Editing a minibinder against ribosomal protein bL9

The target was bL9, a protein of the large ribosomal subunit, from Pseudomonadota. The site lay near its amino terminus, where a short helical stretch sits among loops and strands.

The target sequence was: MEVILLEKIQNLGDLGSLVKVKNGYARNYLIPQKKAVRATEDAKALVEERRRALAEEEGKRLESAQARAELATKEISVVRLCSEEGRLYGSVTPADIAATMTEAGTRIEKSEVFLPEGPLKNTGEFEADVILHPEVRFAVKVNVVGEQDGEPADATGGEEQDGDLSDAAGGEEQDEPGGED

The starting binder, a helical miniprotein of 75 residues, was: SNRISKLFDKYSKYIDKDEIEDIFRETWYELDDEVERLAKEQGMDSEEYADENFDQVFDEFESRFEERLEELRNQ

The two are predicted to dock like this:
Amino acid sequence: MEVILLEKIQNLGDLGSLVKVKNGYARNYLIPQKKAVRATEDAKALVEERRRALAEEEGKRLESAQARAELATKEISVVRLCSEEGRLYGSVTPADIAATMTEAGTRIEKSEVFLPEGPLKNTGEFEADVILHPEVRFAVKVNVVGEQDGEPADATGGEEQDGDLSDAAGGEEQDEPGGED
Amino acid sequence: SNRISKLFDKYSKYIDKDEIEDIFRETWYELDDEVERLAKEQGMDSEEYADENFDQVFDEFESRFEERLEELRNQ
Repeated sequence: MEVILLEKIQNLGDLGSLVKVKNGYARNYLIPQKKAVRATEDAKALVEERRRALAEEEGKRLESAQARAELATKEISVVRLCSEEGRLYGSVTPADIAATMTEAGTRIEKSEVFLPEGPLKNTGEFEADVILHPEVRFAVKVNVVGEQDGEPADATGGEEQDGDLSDAAGGEEQDEPGGED
Repeated sequence: SNRISKLFDKYSKYIDKDEIEDIFRETWYELDDEVERLAKEQGMDSEEYADENFDQVFDEFESRFEERLEELRNQ
């Protein structure tokens, strides 16, 4: 009797394997225990169709990851408050790196960024791994720039109001001379 | 049946589970070959023979399976 395995069975086969077995073994164990199904032409066709669909979907994921890797920024700078010795007041995490890379070009998720020694705690030059797919990987150079009494990299805020607050709810200028769009 | 599950539980303390499953399959294979031979001697289809003698075939399987597990335990 030919059956398709629904789980791995030692010395018999892996999940989805078509195997030939004795009738009593199949009828009294494999099939009643839902460890296999009878290998009908419909069951064979269904398993093969499922395999092709999964392979096609995986091919699309790989192609998308390759395109993202080609467009991605390979070097970024992150500004953080630090001590005189260059120790960061906070740390630089995979989420921070992903956000900076996304601002610089291609969207990168925090789950796709890896730091082999954990969050960055010092100024300097570091390397993070970006894994978009098991077969699509690249390194990004992360320059952690210290900030002390100098001006922040984004020098907004403070006690001066800058013109950014001409805000009507997601709209724009409050003091327009005429009608509005 | 419940007896087979109890045999697995009992002998899993002494024998690797994968090895117990191998013995289980081999015991069925041996018995299936014998059922086929006996059915042929009576001019019957082997599945028809097994269905008509289900309780006897299953009792024989359980006996052989337990015997083989006990033999391995004693090695």

The structures and outcomes that follow were computed by a structural model, so they are plausible predictions that no experiment has checked.

The site centred on the target's Gly24, Tyr25, Asn28 and Tyr29, flanked by the positive Lys22 and Arg27 and by a loop carrying Gln10 and Asn11. The binder's second helix lay across it, and its third helix reached Asn23 and Arg27. Each design was compared with the best one so far, called the reference, which at first was the starting binder.

We begin with binder Trp28 to Phe. The tryptophan rested against the target's Gly24, Tyr25 and Asn28. Swap in phenylalanine, and the binder was predicted to end up weaker. The model could not place it with confidence, so there were no new contacts to read. Perhaps, in this setting, the smaller ring covered too little of the flat patch around the glycine.

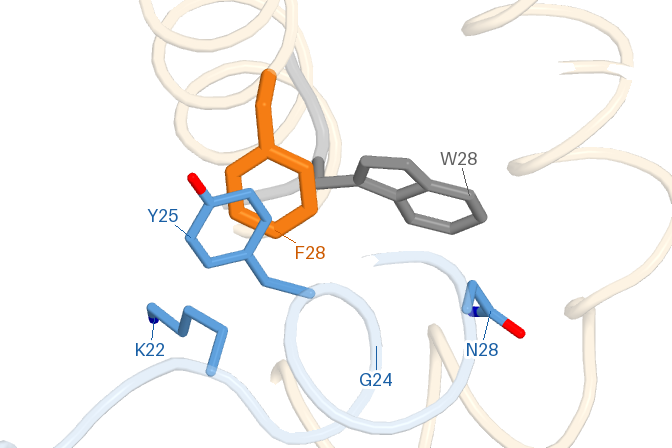
Binder Trp28 to Phe beside the target's Gly24, Tyr25 and Asn28, with the old side chain gray, the new one orange and target residues blue. Only one of the repeated predictions is pictured each time, with dashes for its possible hydrogen bonds; the discussion ignores those that don't recur across predictions.

The next design changed the same tryptophan, Trp28 to Asn. It seemed from the model that this left affinity for the target lower. Again no reliable pose emerged. A short, polar amide probably made a poor substitute for a broad aromatic face, and the tryptophan stayed.

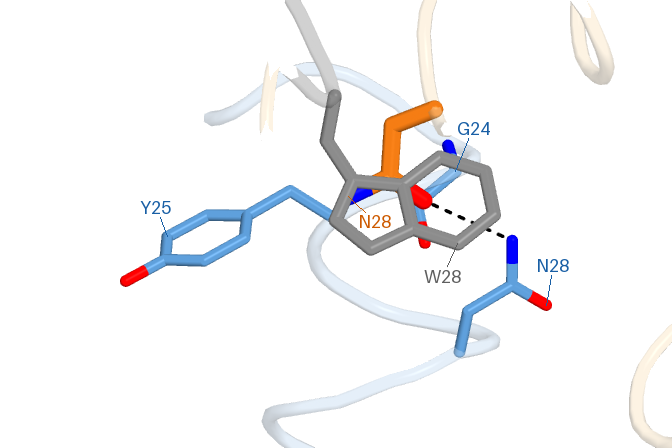
Binder Trp28 to Asn, with the target's Gly24, Tyr25 and Asn28.

On the binder's third helix came Phe58 to Met. The phenylalanine had no consistent contact with the target. This variant was predicted to be a better binder, and it became the reference. The methionine just grazed the target's Asn28. So light a touch hardly explained the gain, though a flexible chain may have fitted the edge of the interface more easily than a rigid ring.

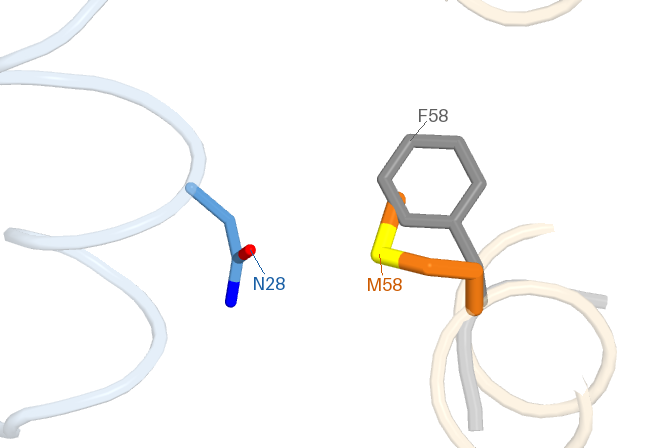
Binder Phe58 to Met, with the target's Asn28.

With Met58 in place, Trp28 to Phe was tried again, replacing the ring that had covered the target's Gly24, Tyr25 and Asn28. There was reason to expect that this made binding much weaker. The pose was uncertain, and the methionine evidently did not make up for the smaller ring.

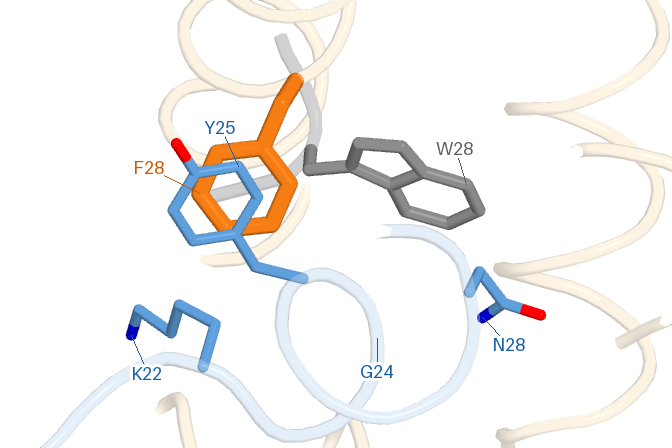
Binder Trp28 to Phe, with the target's Lys22, Gly24, Tyr25 and Asn28.

Then came Glu26 to Ala, at a position on the binder's second helix with no lasting hold on the target. The edit made predicted binding essentially no different, and it was not kept. Alanine made no steady contact either, suggesting that neither the charge nor the length of this side chain mattered much to the interface.

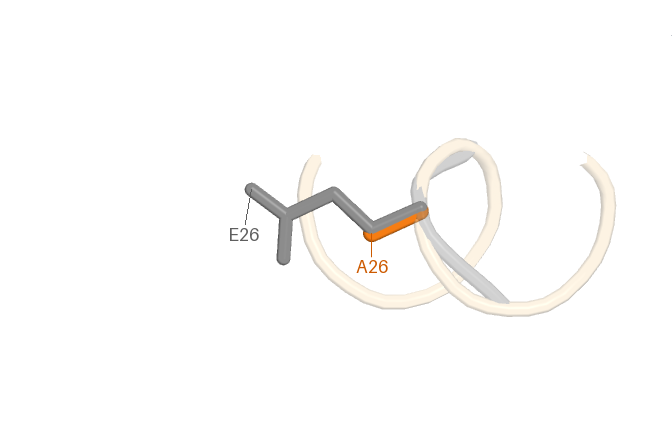
Binder Glu26 to Ala, with no target residue near enough to draw.

Ala50 to Phe enlarged a residue on the binder's third helix that also had no regular partner on the target. Given this edit, predicted binding dropped. The model found no dependable arrangement for the complex. One possibility is that the bulky ring crowded its neighbours, close to where binder Glu47 and Asp51 met the target.

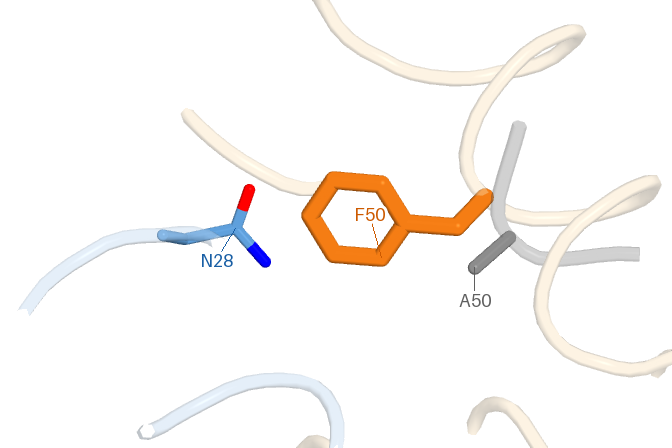
Binder Ala50 to Phe, with the target's Asn28.

The following design carried binder Tyr29 to Glu. This tyrosine lay against the target's Val21, Lys22 and Tyr25. With glutamate swapped in, the binder came out far weaker in the prediction, and its placement was unresolved. An acid near a lysine might look attractive, but the ring was probably supplying a broad, largely nonpolar surface that a carboxylate could not replace.

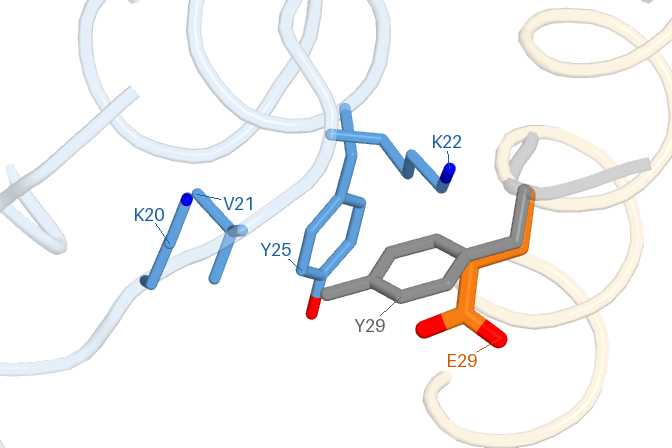
Binder Tyr29 to Glu, with the target's Lys20, Val21, Lys22 and Tyr25.

Arg25 to Leu altered a binder residue that leaned on the target's Tyr25 and hydrogen bonded to the backbone of its Gln10. It appeared that this left computed affinity far lower. No trustworthy pose was found. Leucine is nonpolar enough to sit beside a ring, but it lacks the reach and the flat, positive tip of arginine, either of which may have mattered.

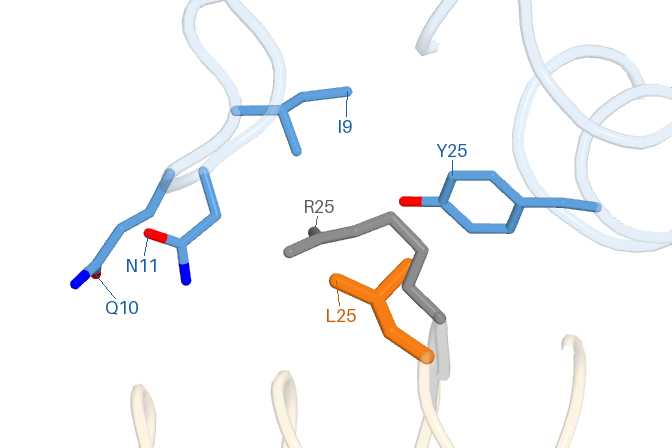
Binder Arg25 to Leu, with the target's Ile9, Gln10, Asn11 and Tyr25.

Arg25 to Asn put a small polar group in place of that same link to the target's Tyr25 and Gln10. This variant was modelled as a much worse binder than the reference, again without a settled pose. Asparagine can donate hydrogen bonds, but it is short and uncharged, so polarity alone was apparently not enough. The arginine remained.

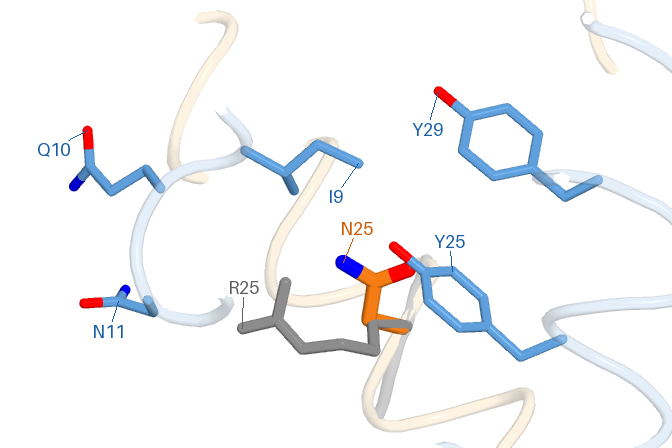
Binder Arg25 to Asn, laid onto the earlier design's pose, with the target's Ile9, Gln10, Asn11, Tyr25 and Tyr29.

Next door in the binder was Phe24 to Leu. The phenylalanine sat against the target's Tyr25 and Tyr29. The model gave reason to expect much stronger binding, and this design became the reference, carrying Leu24 along with Met58. Leucine kept both tyrosines as partners, and binder Glu21 now also nestled against the target's Tyr29. A likely reading is that the smaller, branched side chain fitted the two rings better and let the helix settle closer. An aromatic patch need not be answered with another aromatic.

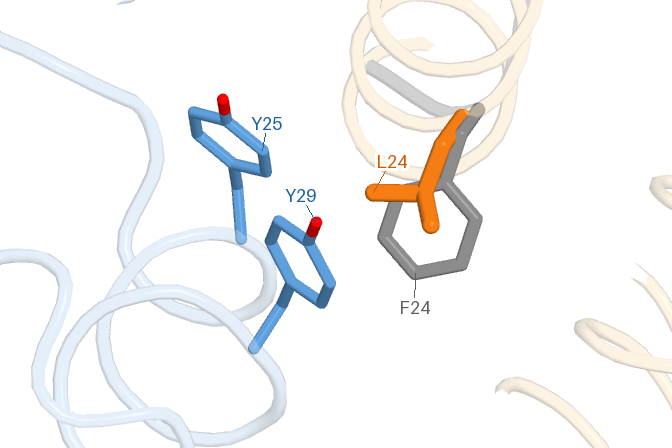
Binder Phe24 to Leu, with the target's Tyr25 and Tyr29.

On this background, the edit was once more Trp28 to Phe, with the tryptophan still lying over the target's Gly24, Tyr25 and Asn28. It made computed binding about the same, and it was not adopted. The phenylalanine held those contacts and also reached the target's Tyr29, while binder Arg25 lost its hydrogen bond to the Gln10 backbone. Leu24, one helical turn away, was the only difference from the previous attempt, so it seems to have made the smaller ring tolerable. The cost of an edit can depend on its neighbours.

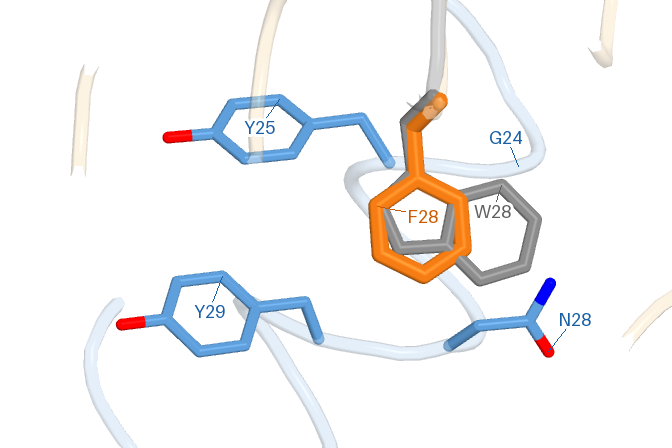
Binder Trp28 to Phe, with the target's Gly24, Tyr25, Asn28 and Tyr29.

Glu47 to Asp shortened an acid on the binder's third helix. The glutamate hydrogen bonded to the target's Asn23 and lay along its Arg27, forming a salt bridge. With this edit, predicted binding stayed level, and the reference was unchanged. Aspartate made the same interactions, presumably because this polar edge could accommodate a carboxylate at either length.

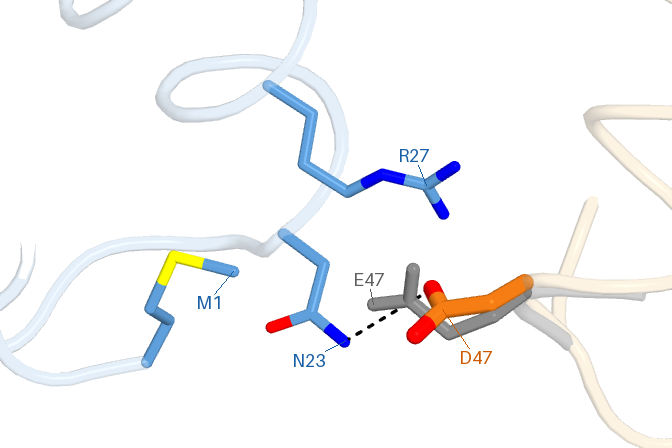
Binder Glu47 to Asp, with the target's Met1, Asn23 and Arg27.

Near the beginning of the binder's second helix came Lys17 to Phe. The lysine had no stable contact with the target. Swap in phenylalanine, and the binder was expected to end up stronger, so this became the reference. The ring only brushed the target's Lys35. Elsewhere, binder Asp22 gained a hydrogen bond to the target's Gln10, while binder Glu21 came near the like charge of the target's Glu7. Removing a positive charge near Lys35 may have helped, as may a small shift of the helix, but the contacts did not single out a cause.

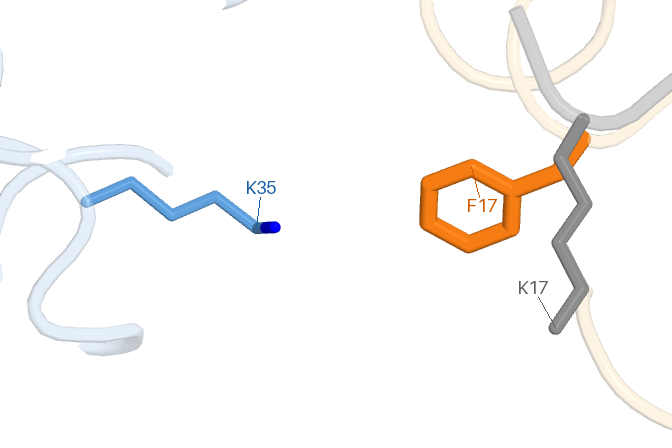
Binder Lys17 to Phe, with the target's Lys35.

Binder Tyr29 to His replaced the ring that spanned the target's Val21, Lys22 and Tyr25. This seemed to leave modelled affinity lower. Histidine stayed against Lys22 but lost the valine and the tyrosine. Its smaller, more polar ring probably could not cover the whole patch.

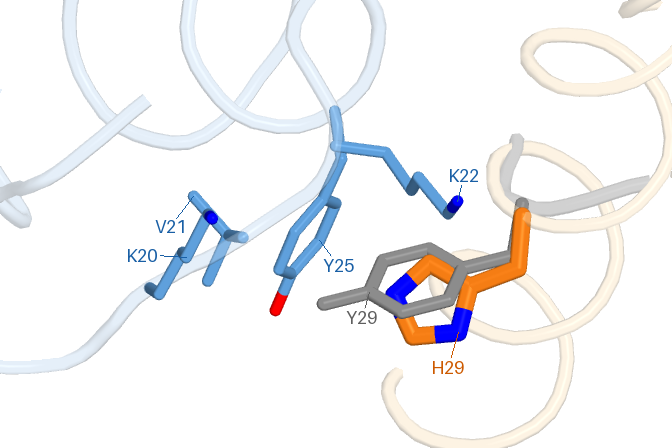
Binder Tyr29 to His, with the target's Lys20, Val21, Lys22 and Tyr25.

Ile20 to Leu exchanged isomers at a binder position that did not regularly touch the target. The variant was predicted to be about as good a binder as the reference, and it was set aside. Leucine likewise had no steady target partner. Binder Ile4 picked up a contact with the target's Tyr29, but that brought no evident benefit.

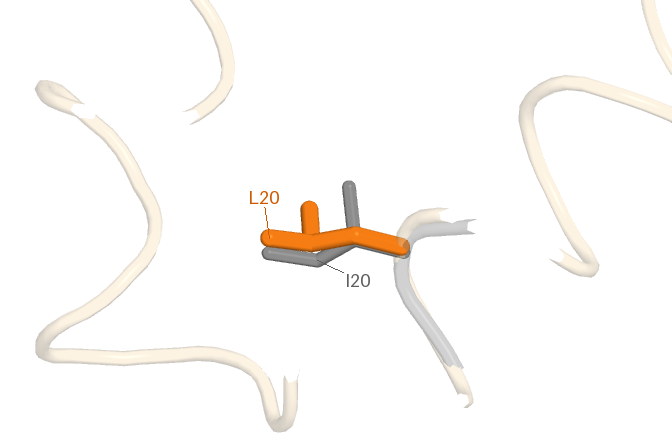
Binder Ile20 to Leu, with no target residue near enough to draw.

Glu47 to Asp then returned, in a reference where the glutamate's only link was its hydrogen bond to the target's Asn23. The expectation from the model was that binding became neither stronger nor weaker. Aspartate kept that bond and added contact and a salt bridge with the target's Arg27, while binder Glu21 slipped off the target's Tyr29. The changes may have cancelled, or the exposed salt bridge may have been worth little. Glutamate was retained.

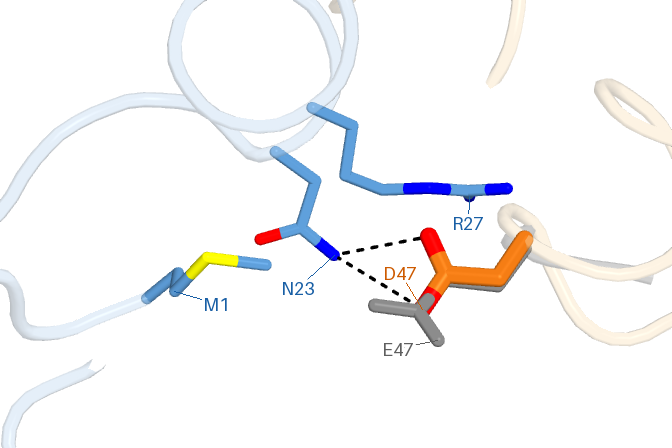
Binder Glu47 to Asp, with the target's Met1, Asn23 and Arg27.

Binder Tyr29 to Met offered the target's Val21, Lys22 and Tyr25 a flexible chain in place of the ring they had touched. This made predicted binding weaker. Methionine barely reached Lys22 and lost the other partners. Taken with glutamate and histidine, it suggested that the patch needed the breadth of a large ring, and that being nonpolar did not suffice.

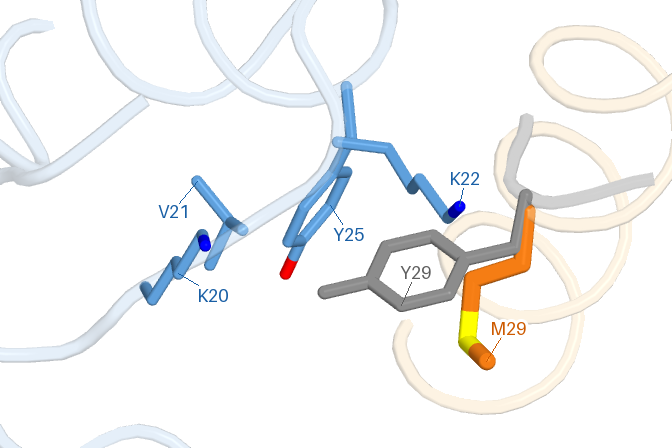
Binder Tyr29 to Met, with the target's Lys20, Val21, Lys22 and Tyr25.

Arg25 to Glu reversed the charge of a binder residue whose steady contact, in this reference, was with the target's Tyr25 alone. Given this edit, computed binding fell steeply. Glutamate still lay against the tyrosine, so the contacts did not explain the loss. Leucine, asparagine and glutamate all lacked a long, positive side chain, which may have interacted favorably with the aromatic face or balanced the binder's nearby acids.

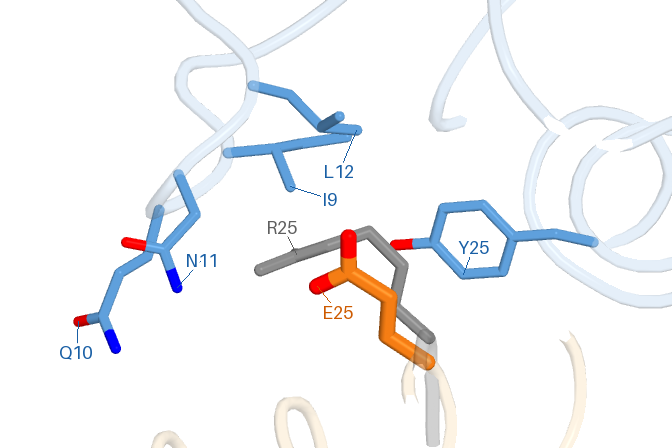
Binder Arg25 to Glu, with the target's Ile9, Gln10, Asn11, Leu12 and Tyr25.

The best design overall therefore carried Phe58 to Met, Phe24 to Leu and Lys17 to Phe. It was predicted to bind far better than the starting binder, with a confidently modelled interface.

Its sequence was: SNRISKLFDKYSKYIDFDEIEDILRETWYELDDEVERLAKEQGMDSEEYADENFDQVMDEFESRFEERLEELRNQ

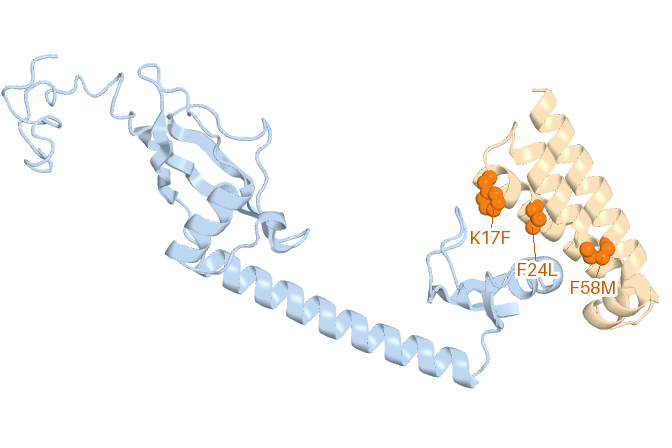
The final complex, with the target pale blue, the binder pale orange and the side chains that differ from the start as orange spheres.

So what did this target want from a binder? The predictions favored a helix closely fitted around the target's Tyr25. On the binder, that meant leucine at 24, against the target's Tyr25 and Tyr29, arginine at 25, a large aromatic at 28 over the target's Gly24, and tyrosine at 29, reaching the target's Val21 and Lys22. Tryptophan was the safer choice at 28, since phenylalanine matched it only once Leu24 was present. At the margins, the predictions preferred methionine at 58, against the target's Asn28, and phenylalanine at 17, although the latter had no firm contact in the final model.

Around that centre lay the binder's acids. Asp32 hydrogen bonded to the backbone of the target's Gly24 and Tyr25, and Asp22 to its Gln10 and Asn11, while Glu21, Asp33 and Asp51 paired with the target's Lys35, Lys22 and Arg27 respectively. None of these was edited, so their individual worth remained untested. Binder position 47 accepted either acid, and positions 20 and 26 tolerated the edits tried.

The predictions argued against replacing binder Arg25 with a shorter neutral or acidic residue, trading binder Tyr29 for a smaller or charged one, putting a small polar group at 28, or adding a bulky ring at 50.